# Shaping an antibody interface against a bacterial carrier domain

The starting design is an antibody Fv modelled against a largely helical surface of a bacterial carrier domain-containing protein. All structures here are computed, and statements about binding describe the predicted quality of the interface, untested by experiment.

Target sequence: MTAEQIRETVLRVLGSVAPEAELQSIDPRLSLRDQLDIDSVDFLNFVIGIHAELGIDIPEVDLPKLATLESCVSYLLSKSEVERVKR

Starting design: VH: QVELVQSGAEVKKPGESLKISCKGSGYISIYTMIGWVRQAPGKGLEWMGLIALRLSITRYSPSFQGQVTISADKSISTAYLQWSSLKASDTAMYYCARYIRRGISNALEYWGQGTLVTVSS VL: DIALTQPASVSGSPGQSITISCTGTSSDFLYGSGVSWYQQHPGKAPKLMIYEVSKRPSGVSNRFSGSKSGNTASLTISGLQAEDEADYYCSSYSFKLKADVFGGGTKLTVL

Modelled complex:
């Protein structure tokens, strides 16, 4: 997958968790939780949605790496490339 | 096979504290969430809140925020619902249920047998 | 006022089809996680019959089907049988409340 495909998926899943959010206004370097007024349960549902859409397992220790749009795309891209290489 | 076994029926007086339990079977992931649902006698179902067992992350219905405490002991796969001071209006059947883990569904797939709480003076 | 509205009761004869409606009072409902439907017989815990609008869990008869249009979800029971007599609840997530919400329930009588 490309970084752009991953970004599109991340934004789609964010939209399902926070449907009234202005996703086009997200600063990619700032906290998603602060920008979107989402709580810990919303964030966990976001992680569940990412797992369902991309098939990427996200271990508990890696959850802080999903704090911003930028870090989320970078993390998921790297996990996608590692899974492809292992094959 | 997911099974949820709740603690037994309780008869209490107003002002007393109470903690009821919901013990699950099987593996707990970071995605495992338990909801609590109240049903007063002859009434409908009311969602009270949830807990993500592994992370102890909670959310409460606005109607129950500050009225109850939801907690967990992940080492024994158990969720708890707790009152510091019961009221007669807390008389109800209390169910725990486990959320289905397919995408972002809010569905409650596996239900405990219920715990009847009776609060009378 | 944020609620899911169901008729208080519906009835039908054995072999007929019936439909139970569930209407959200806000556009806040019925997207994202969708809607689920529960059957409850007297003295028993609720049973999940439909999730994500139209999906059936394993072990639920294909006589039960779900659909939605706009802010209204529907549970349809075809080939009505005596054991279908129960209370039925819809449920959906409200993004404004950040809470799951149950409908008021519908008592189905089989005549």
């Amino acid at each position: 997958m490309t970084a752009e495909q991953i970004r599109e998926t991340v934004l789609r899943v964010l939209g399902s968790v926070a449907p009234e959010a202005e996703l086009q206004s997200i600063d990619p370097r700032l906290s998603l939780r602060d920008q979107l007024d989402i709580d810990s349960v919303d964030f966990l549902n976001f992680v569940i949605g990412i797992h369902a859409e991309l098939g990427i397992d996200i271990p508990e220790v890696d959850l802080p790496k999903l704090a911003t749009l930028e870090s989320c795309v970078s993390y998921l891209l790297s996990k996608s490339e590692v899974e492809r290489v292992k094959r | 096979q997911v099974e949820l076994v709740q603690s037994g029926a309780e008869v209490k007086k107003p002002g007393e504290s109470l903690k009821i339990s919901c013990k699950g079977s099987g593996y707990i992931s970071i995605y495992t969430m338990i909801g609590w649902v109240r049903q007063a006698p002859g009434k409908g179902l009311e969602w009270m809140g949830l807990i993500a067992l592994r992370l102890s992350i909670t959310r409460y219905s606005p109607s129950f925020q500050g009225q109850v405490t939801i907690s967990a002991d992940k080492s024994i796969s158990t969720a708890y619902l707790q009152w510091s001071s019961l009221k007669a209006s807390d008389t109800a059947m209390y169910y725990c249920a486990r959320y289905i883990r397919r995408g972002i569904s809010n569905a409650l797939e596996y239900w405990g047998q219920g715990t009847l709480v009776t609060v009378s003076s | 006022d944020i609620a899911l509205t169901q008729p208080a009761s519906v009835s039908g004869s054995p072999g007929q089809s019936i439909t139970i409606s569930c209407t959200g009072t806000s556009s806040d409902f019925l997207y994202g996680s969708g809607v689920s439907w529960y059957q409850q017989h007297p003295g028993k815990a609720p049973k999940l019959m439909i999730y994500e609008v139209s999906k059936r869990p394993s072990g639920v008869s294909n006589r039960f089907s779900g659909s939605k249009s706009g802010n209204t979800a529907s549970l349809t029971i075809s080939g009505l049988q005596a054991e279908d007599e129960a209370d039925y609840y819809c449920s959906s997530y409200s993004f404004k409340l950040k809470a799951d919400v149950f409908g008021g329930g519908t008592k189905l009588t089989v005549l």

Residues are numbered sequentially along each chain. Heavy-chain Y31, M33, L50 and I57 lie along the target helix running from S40 to H51, and heavy-chain I104 meets it at G49. Heavy-chain I30, R54 and L55 gather around target E60. Heavy-chain R59 and light-chain K98 face an acidic cluster of target D37, D39 and D42, while light-chain Y31 and F95 rest on a target loop at P19. This design is the first lead.

## Design 1: light-chain Y31I

Light-chain Y31I, in CDR-L1, is predicted to leave binding about the same. Both side chains rest against target P19, suggesting that this contact does not require a ring. The current lead keeps its tyrosine.

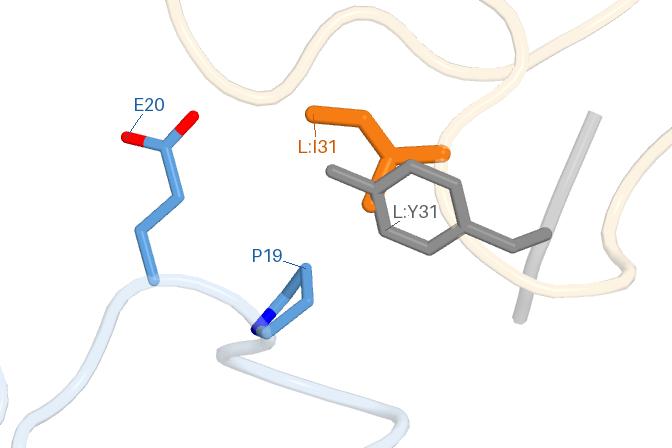
Light-chain Y31I, with the old side chain in gray, the new one in orange and target P19 and E20 in blue. Throughout, dashed lines are the polar contacts of just the one model drawn; the text counts only contacts that most of the models share.

## Design 2: heavy-chain R59Q

Heavy-chain R59Q, in CDR-H2, is expected to reduce affinity sharply. Arginine forms salt bridges with target D39 and D42 and lies against V41. With glutamine, the antibody cannot be placed reliably, probably because a neutral amide cannot replace the charge pairing. Arginine stays.

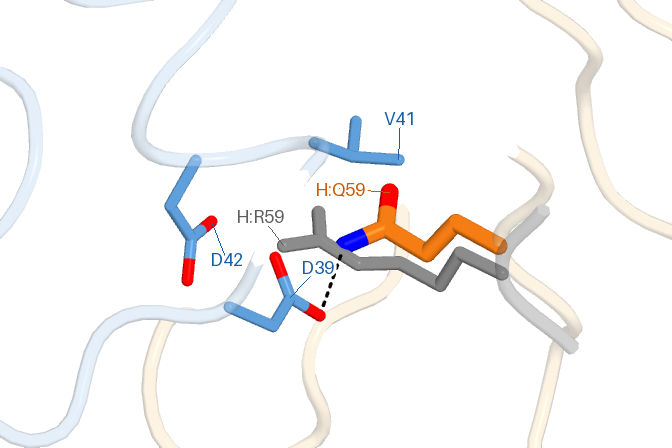
Heavy-chain R59Q beside target D39, V41 and D42.

## Design 3: heavy-chain R59F

With heavy-chain R59F, the antibody is predicted to bind far worse. Phenylalanine could in principle cover target V41, but it offers nothing to the two aspartates. No dependable binding arrangement emerges, and the mutation is dropped.

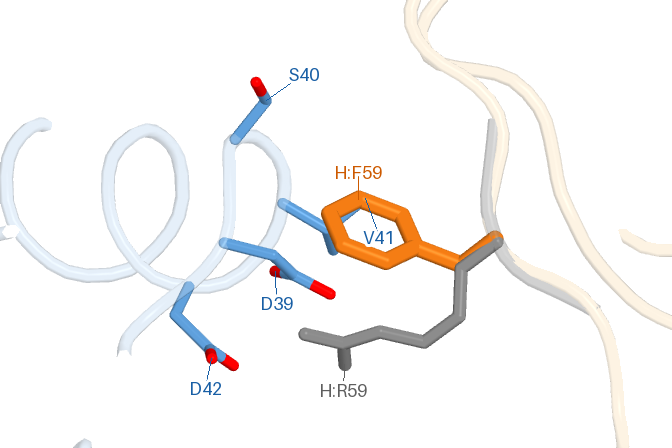
Heavy-chain R59F laid onto the earlier design's pose, near target D39, S40, V41 and D42.

## Design 4: heavy-chain R59Y

Heavy-chain R59Y is predicted to be very harmful. The placement is again uncertain, so new contacts cannot be assigned. A ring bearing a hydroxyl is apparently no substitute for arginine's salt bridges, and the current lead stands.

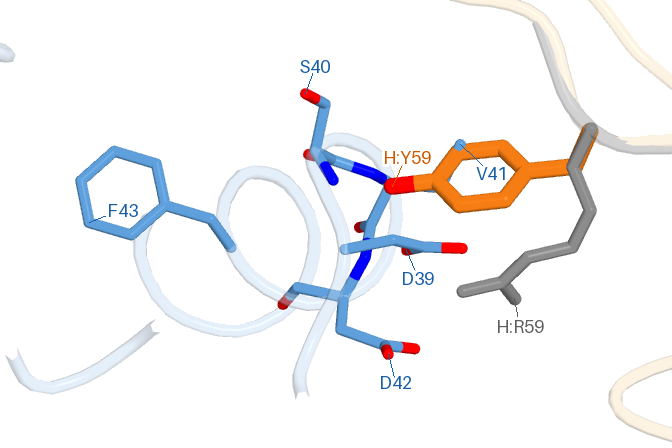
Heavy-chain R59Y overlaid on the earlier design's pose, with target D39 through F43.

## Design 5: heavy-chain M33N

Heavy-chain M33N, in CDR-H1, is predicted to diminish binding greatly. Methionine sits against target L44, whereas the asparagine variant yields no trustworthy complex. The shorter side chain may give up that contact without reaching another partner. It is not kept.

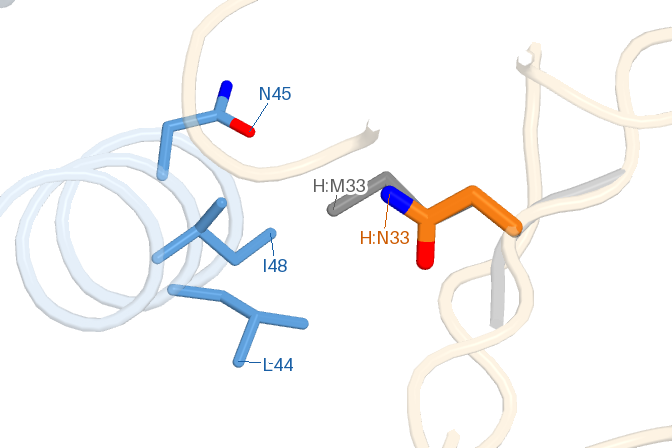
Heavy-chain M33N superimposed on the earlier design's pose, near target L44, N45 and I48.

## Design 6: heavy-chain M33Q

Heavy-chain M33Q is expected to enhance affinity. Methionine's nonpolar contact with target L44 gives way to a hydrogen bond with N45. Glutamine is one methylene longer than asparagine, so reach plausibly explains why the two amides fare differently. This design becomes the current lead.

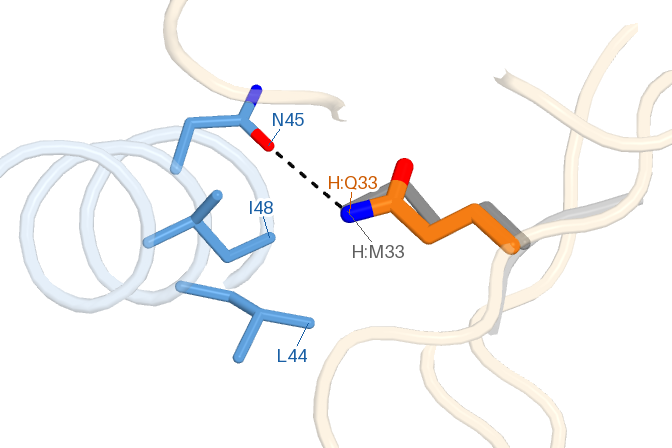
Heavy-chain M33Q beside target L44, N45 and I48.

## Design 7: light-chain F95Y

Light-chain F95Y, in CDR-L3, is predicted to boost binding. In the current lead, phenylalanine touches target S16, V17 and P19. Tyrosine lies against P19 and E20 and hydrogen bonds to the backbone of D37, so its hydroxyl probably provides an anchor. Heavy-chain I104 and light-chain Y31 also gain contact with target V17, and light-chain L30 with target P19. The mutation is carried forward.

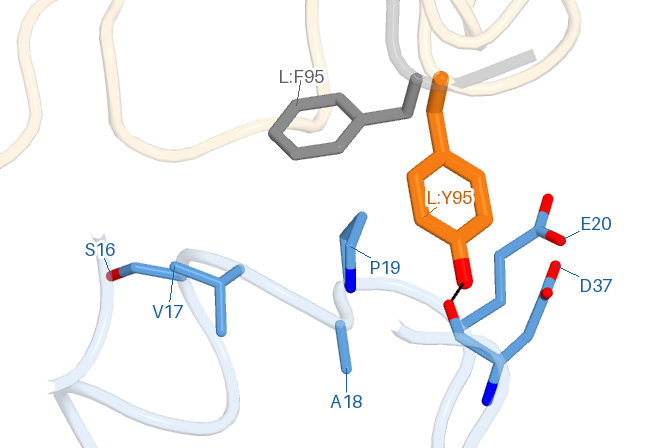
Light-chain F95Y with target S16 through E20 and D37.

## Design 8: heavy-chain I104G

Heavy-chain I104G, in CDR-H3, gives a design predicted to bind much worse. Isoleucine covers target V17, N45 and G49, while glycine makes no lasting contact. Light-chain Y31 also loses hydrogen bonds to target D42 and N45, suggesting that the isoleucine's bulk supports neighboring interactions. The current lead retains it.

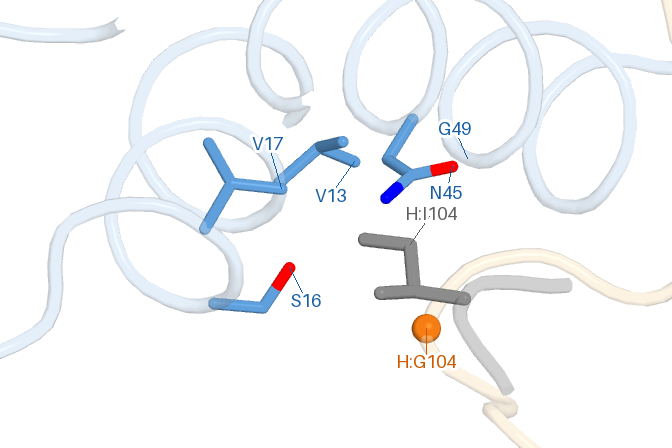
Heavy-chain I104G near target V13, S16, V17, N45 and G49.

## Design 9: light-chain Y93K

Light-chain Y93K, in CDR-L3, is predicted to be helpful. Tyrosine only grazes target D42, and lysine only grazes N45. Light-chain Y95 gains a hydrogen bond to target D37, but light-chain Y31 loses one to N45, and heavy-chain I30 and I104 lose contact with target L63 and G49, respectively. These contacts do not clearly explain the gain, though a positive charge near the acidic cluster may contribute. This design becomes the current lead.

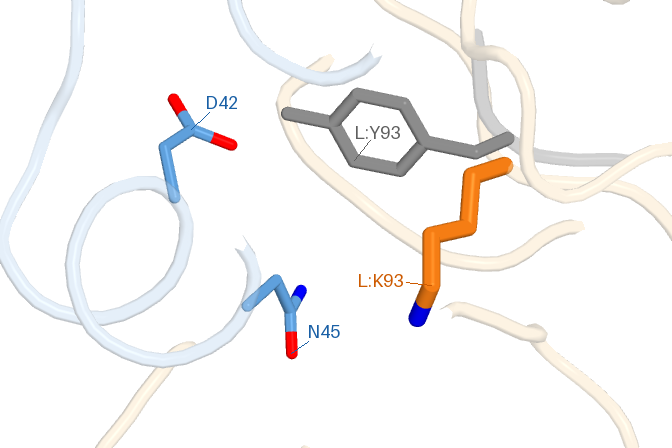
Light-chain Y93K beside target D42 and N45.

## Design 10: heavy-chain R59E

Heavy-chain R59E is expected to reduce affinity severely. Glutamate still touches target V41, but the salt bridges disappear and its negative charge sits near D39, where repulsion is likely. Among other shifts, heavy-chain L50 leaves target V41 and light-chain L30 leaves P19 and E20. The mutation is rejected.

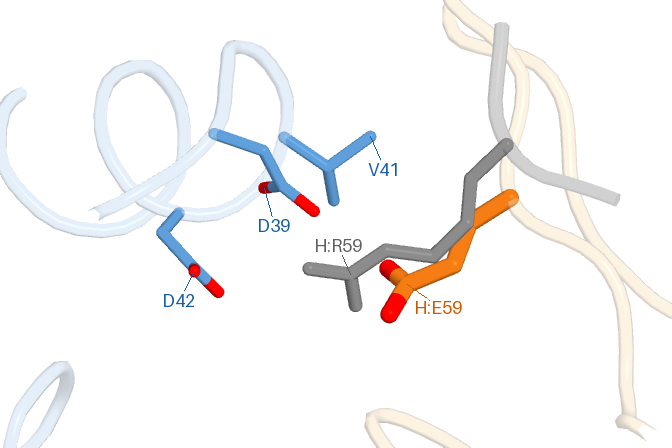
Heavy-chain R59E with target D39, V41 and D42.

## Design 11: heavy-chain Y31I

Heavy-chain Y31I, in CDR-H1, is predicted to diminish binding greatly. Tyrosine lies across target I48 and H51 and hydrogen bonds to the backbone of I58. Isoleucine keeps only the I48 contact, and several light-chain contacts also fall away. The site seems to favor a long ring with a polar tip, and tyrosine stays.

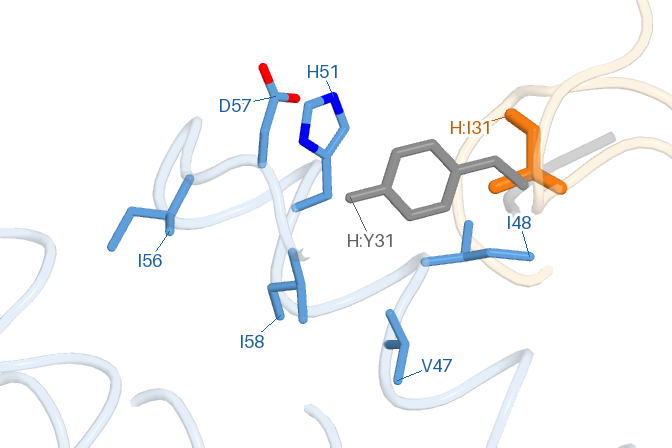
Heavy-chain Y31I among target residues including I48, H51 and I58.

## Design 12: light-chain Y95F

The reversion light-chain Y95F is predicted to be harmful. Phenylalanine touches target V17, A18, P19 and I38 but cannot hydrogen bond to D37, and light-chain L30 loses contact with target P19 and E20. As in design 7, the hydroxyl appears to be worth more than the alternative packing. The current lead is unchanged.

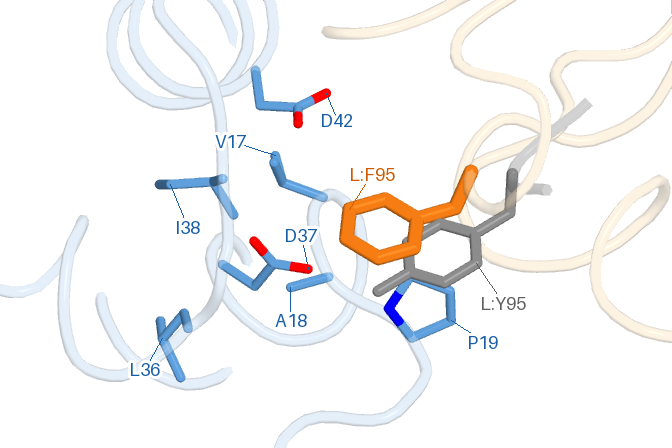
Light-chain Y95F among target residues including V17, A18, P19, D37 and I38.

## Design 13: light-chain L30R

Light-chain L30R, in CDR-L1, is predicted to be harmless but no improvement. Leucine rests on target P19 and E20, whereas arginine touches P19 and hydrogen bonds to its backbone. A few contacts appear elsewhere, yet the exchange seems roughly even, and leucine remains.

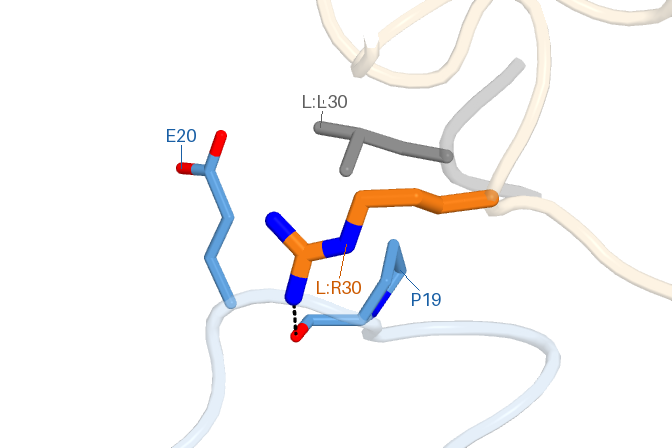
Light-chain L30R beside target P19 and E20.

## Design 14: heavy-chain A52L

With heavy-chain A52L, in CDR-H2, the antibody is predicted to bind far worse. Alanine scarcely reaches target L44. Leucine contacts both V41 and L44, but light-chain Y95 loses its hydrogen bond to target D37. The added contacts do not explain so large a drop, although extra bulk may disturb how the antibody sits. Alanine is retained.

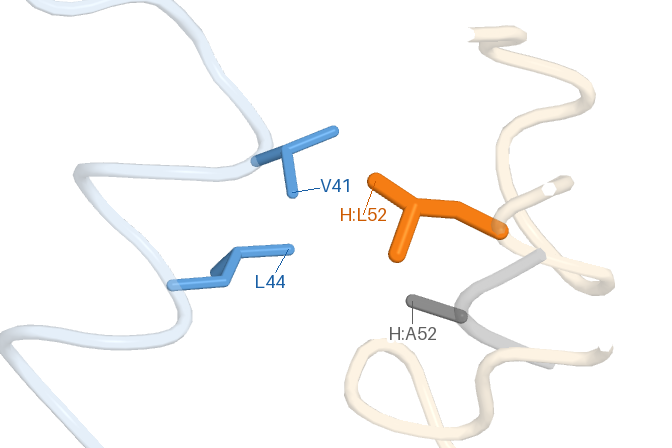
Heavy-chain A52L near target V41 and L44.

## Design 15: heavy-chain R54T

Heavy-chain R54T, in CDR-H2, is expected to reduce affinity. Arginine lies against target E60 in the current lead, while threonine finds no consistent partner. Light-chain L30 and Y31 also lose some packing. Arginine's length and charge probably suit this acidic spot, and it stays.

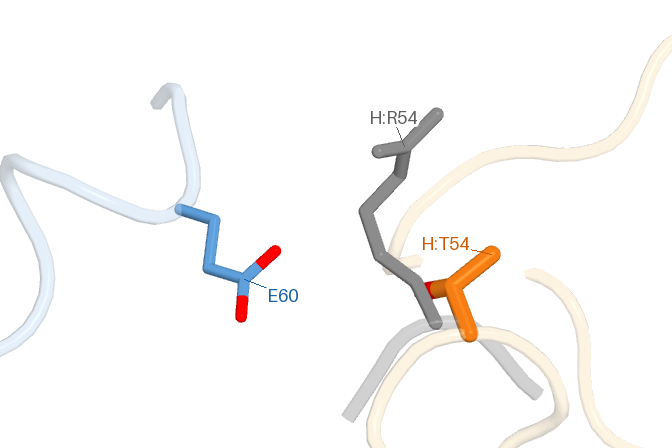
Heavy-chain R54T beside target E60.

## Design 16: heavy-chain R59L

Heavy-chain R59L is predicted to be very harmful. Leucine preserves the contact with target V41 but loses the salt bridges to D39 and D42, pointing to charge pairing as arginine's main contribution. The mutation is dropped.

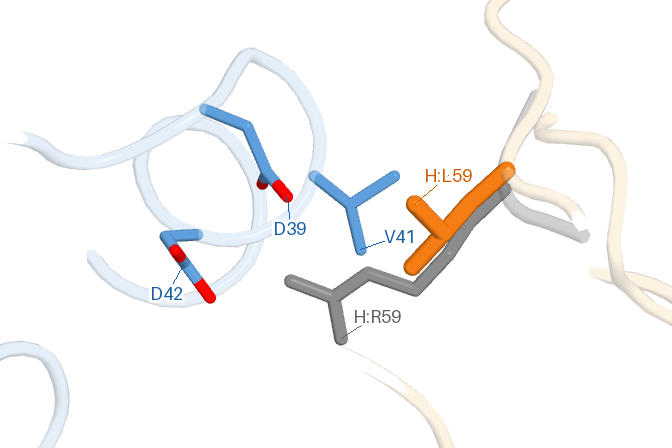
Heavy-chain R59L with target D39, V41 and D42.

## The final design and what the target favors

Design 9 is the best overall. It carries heavy-chain M33Q with light-chain F95Y and Y93K, has a confidently modelled interface, and is predicted to bind far better than the start.

Final design: VH: QVELVQSGAEVKKPGESLKISCKGSGYISIYTQIGWVRQAPGKGLEWMGLIALRLSITRYSPSFQGQVTISADKSISTAYLQWSSLKASDTAMYYCARYIRRGISNALEYWGQGTLVTVSS VL: DIALTQPASVSGSPGQSITISCTGTSSDFLYGSGVSWYQQHPGKAPKLMIYEVSKRPSGVSNRFSGSKSGNTASLTISGLQAEDEADYYCSSKSYKLKADVFGGGTKLTVL

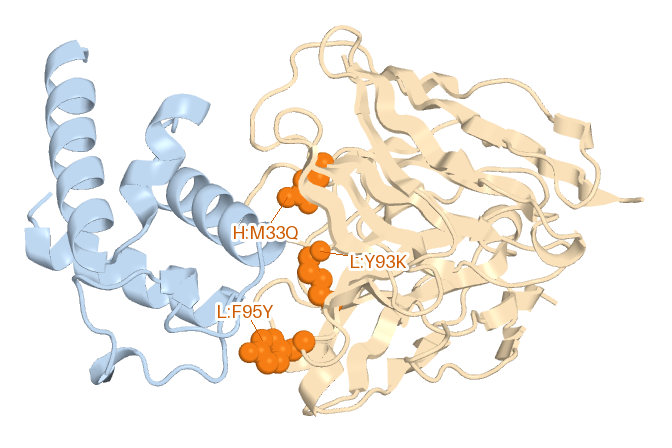
The final complex, with the target in pale blue, the binder in pale orange and side chains that differ from the start as orange spheres.

The predictions favor positive charge facing the target's acidic residues. The clearest case is heavy-chain R59 against target D39 and D42, with heavy-chain R54 at E60 also contributing. Lysine is preferred to tyrosine at light-chain 93, for less certain reasons.

They also favor side chains that combine packing with a hydrogen bond: heavy-chain Y31 across target I48 and H51 to the I58 backbone, heavy-chain Q33 at L44 and N45, and light-chain Y95 between P19 and D37. Heavy-chain I104 supplies nonpolar bulk, while light-chain 30 and 31 each tolerate the one replacement tried.

The changes to avoid, by these predictions, are neutral or acidic residues at heavy-chain 59, shorter side chains at heavy-chain 31, 33, 54 and 104, added bulk at heavy-chain A52, and loss of the hydroxyl at light-chain 95.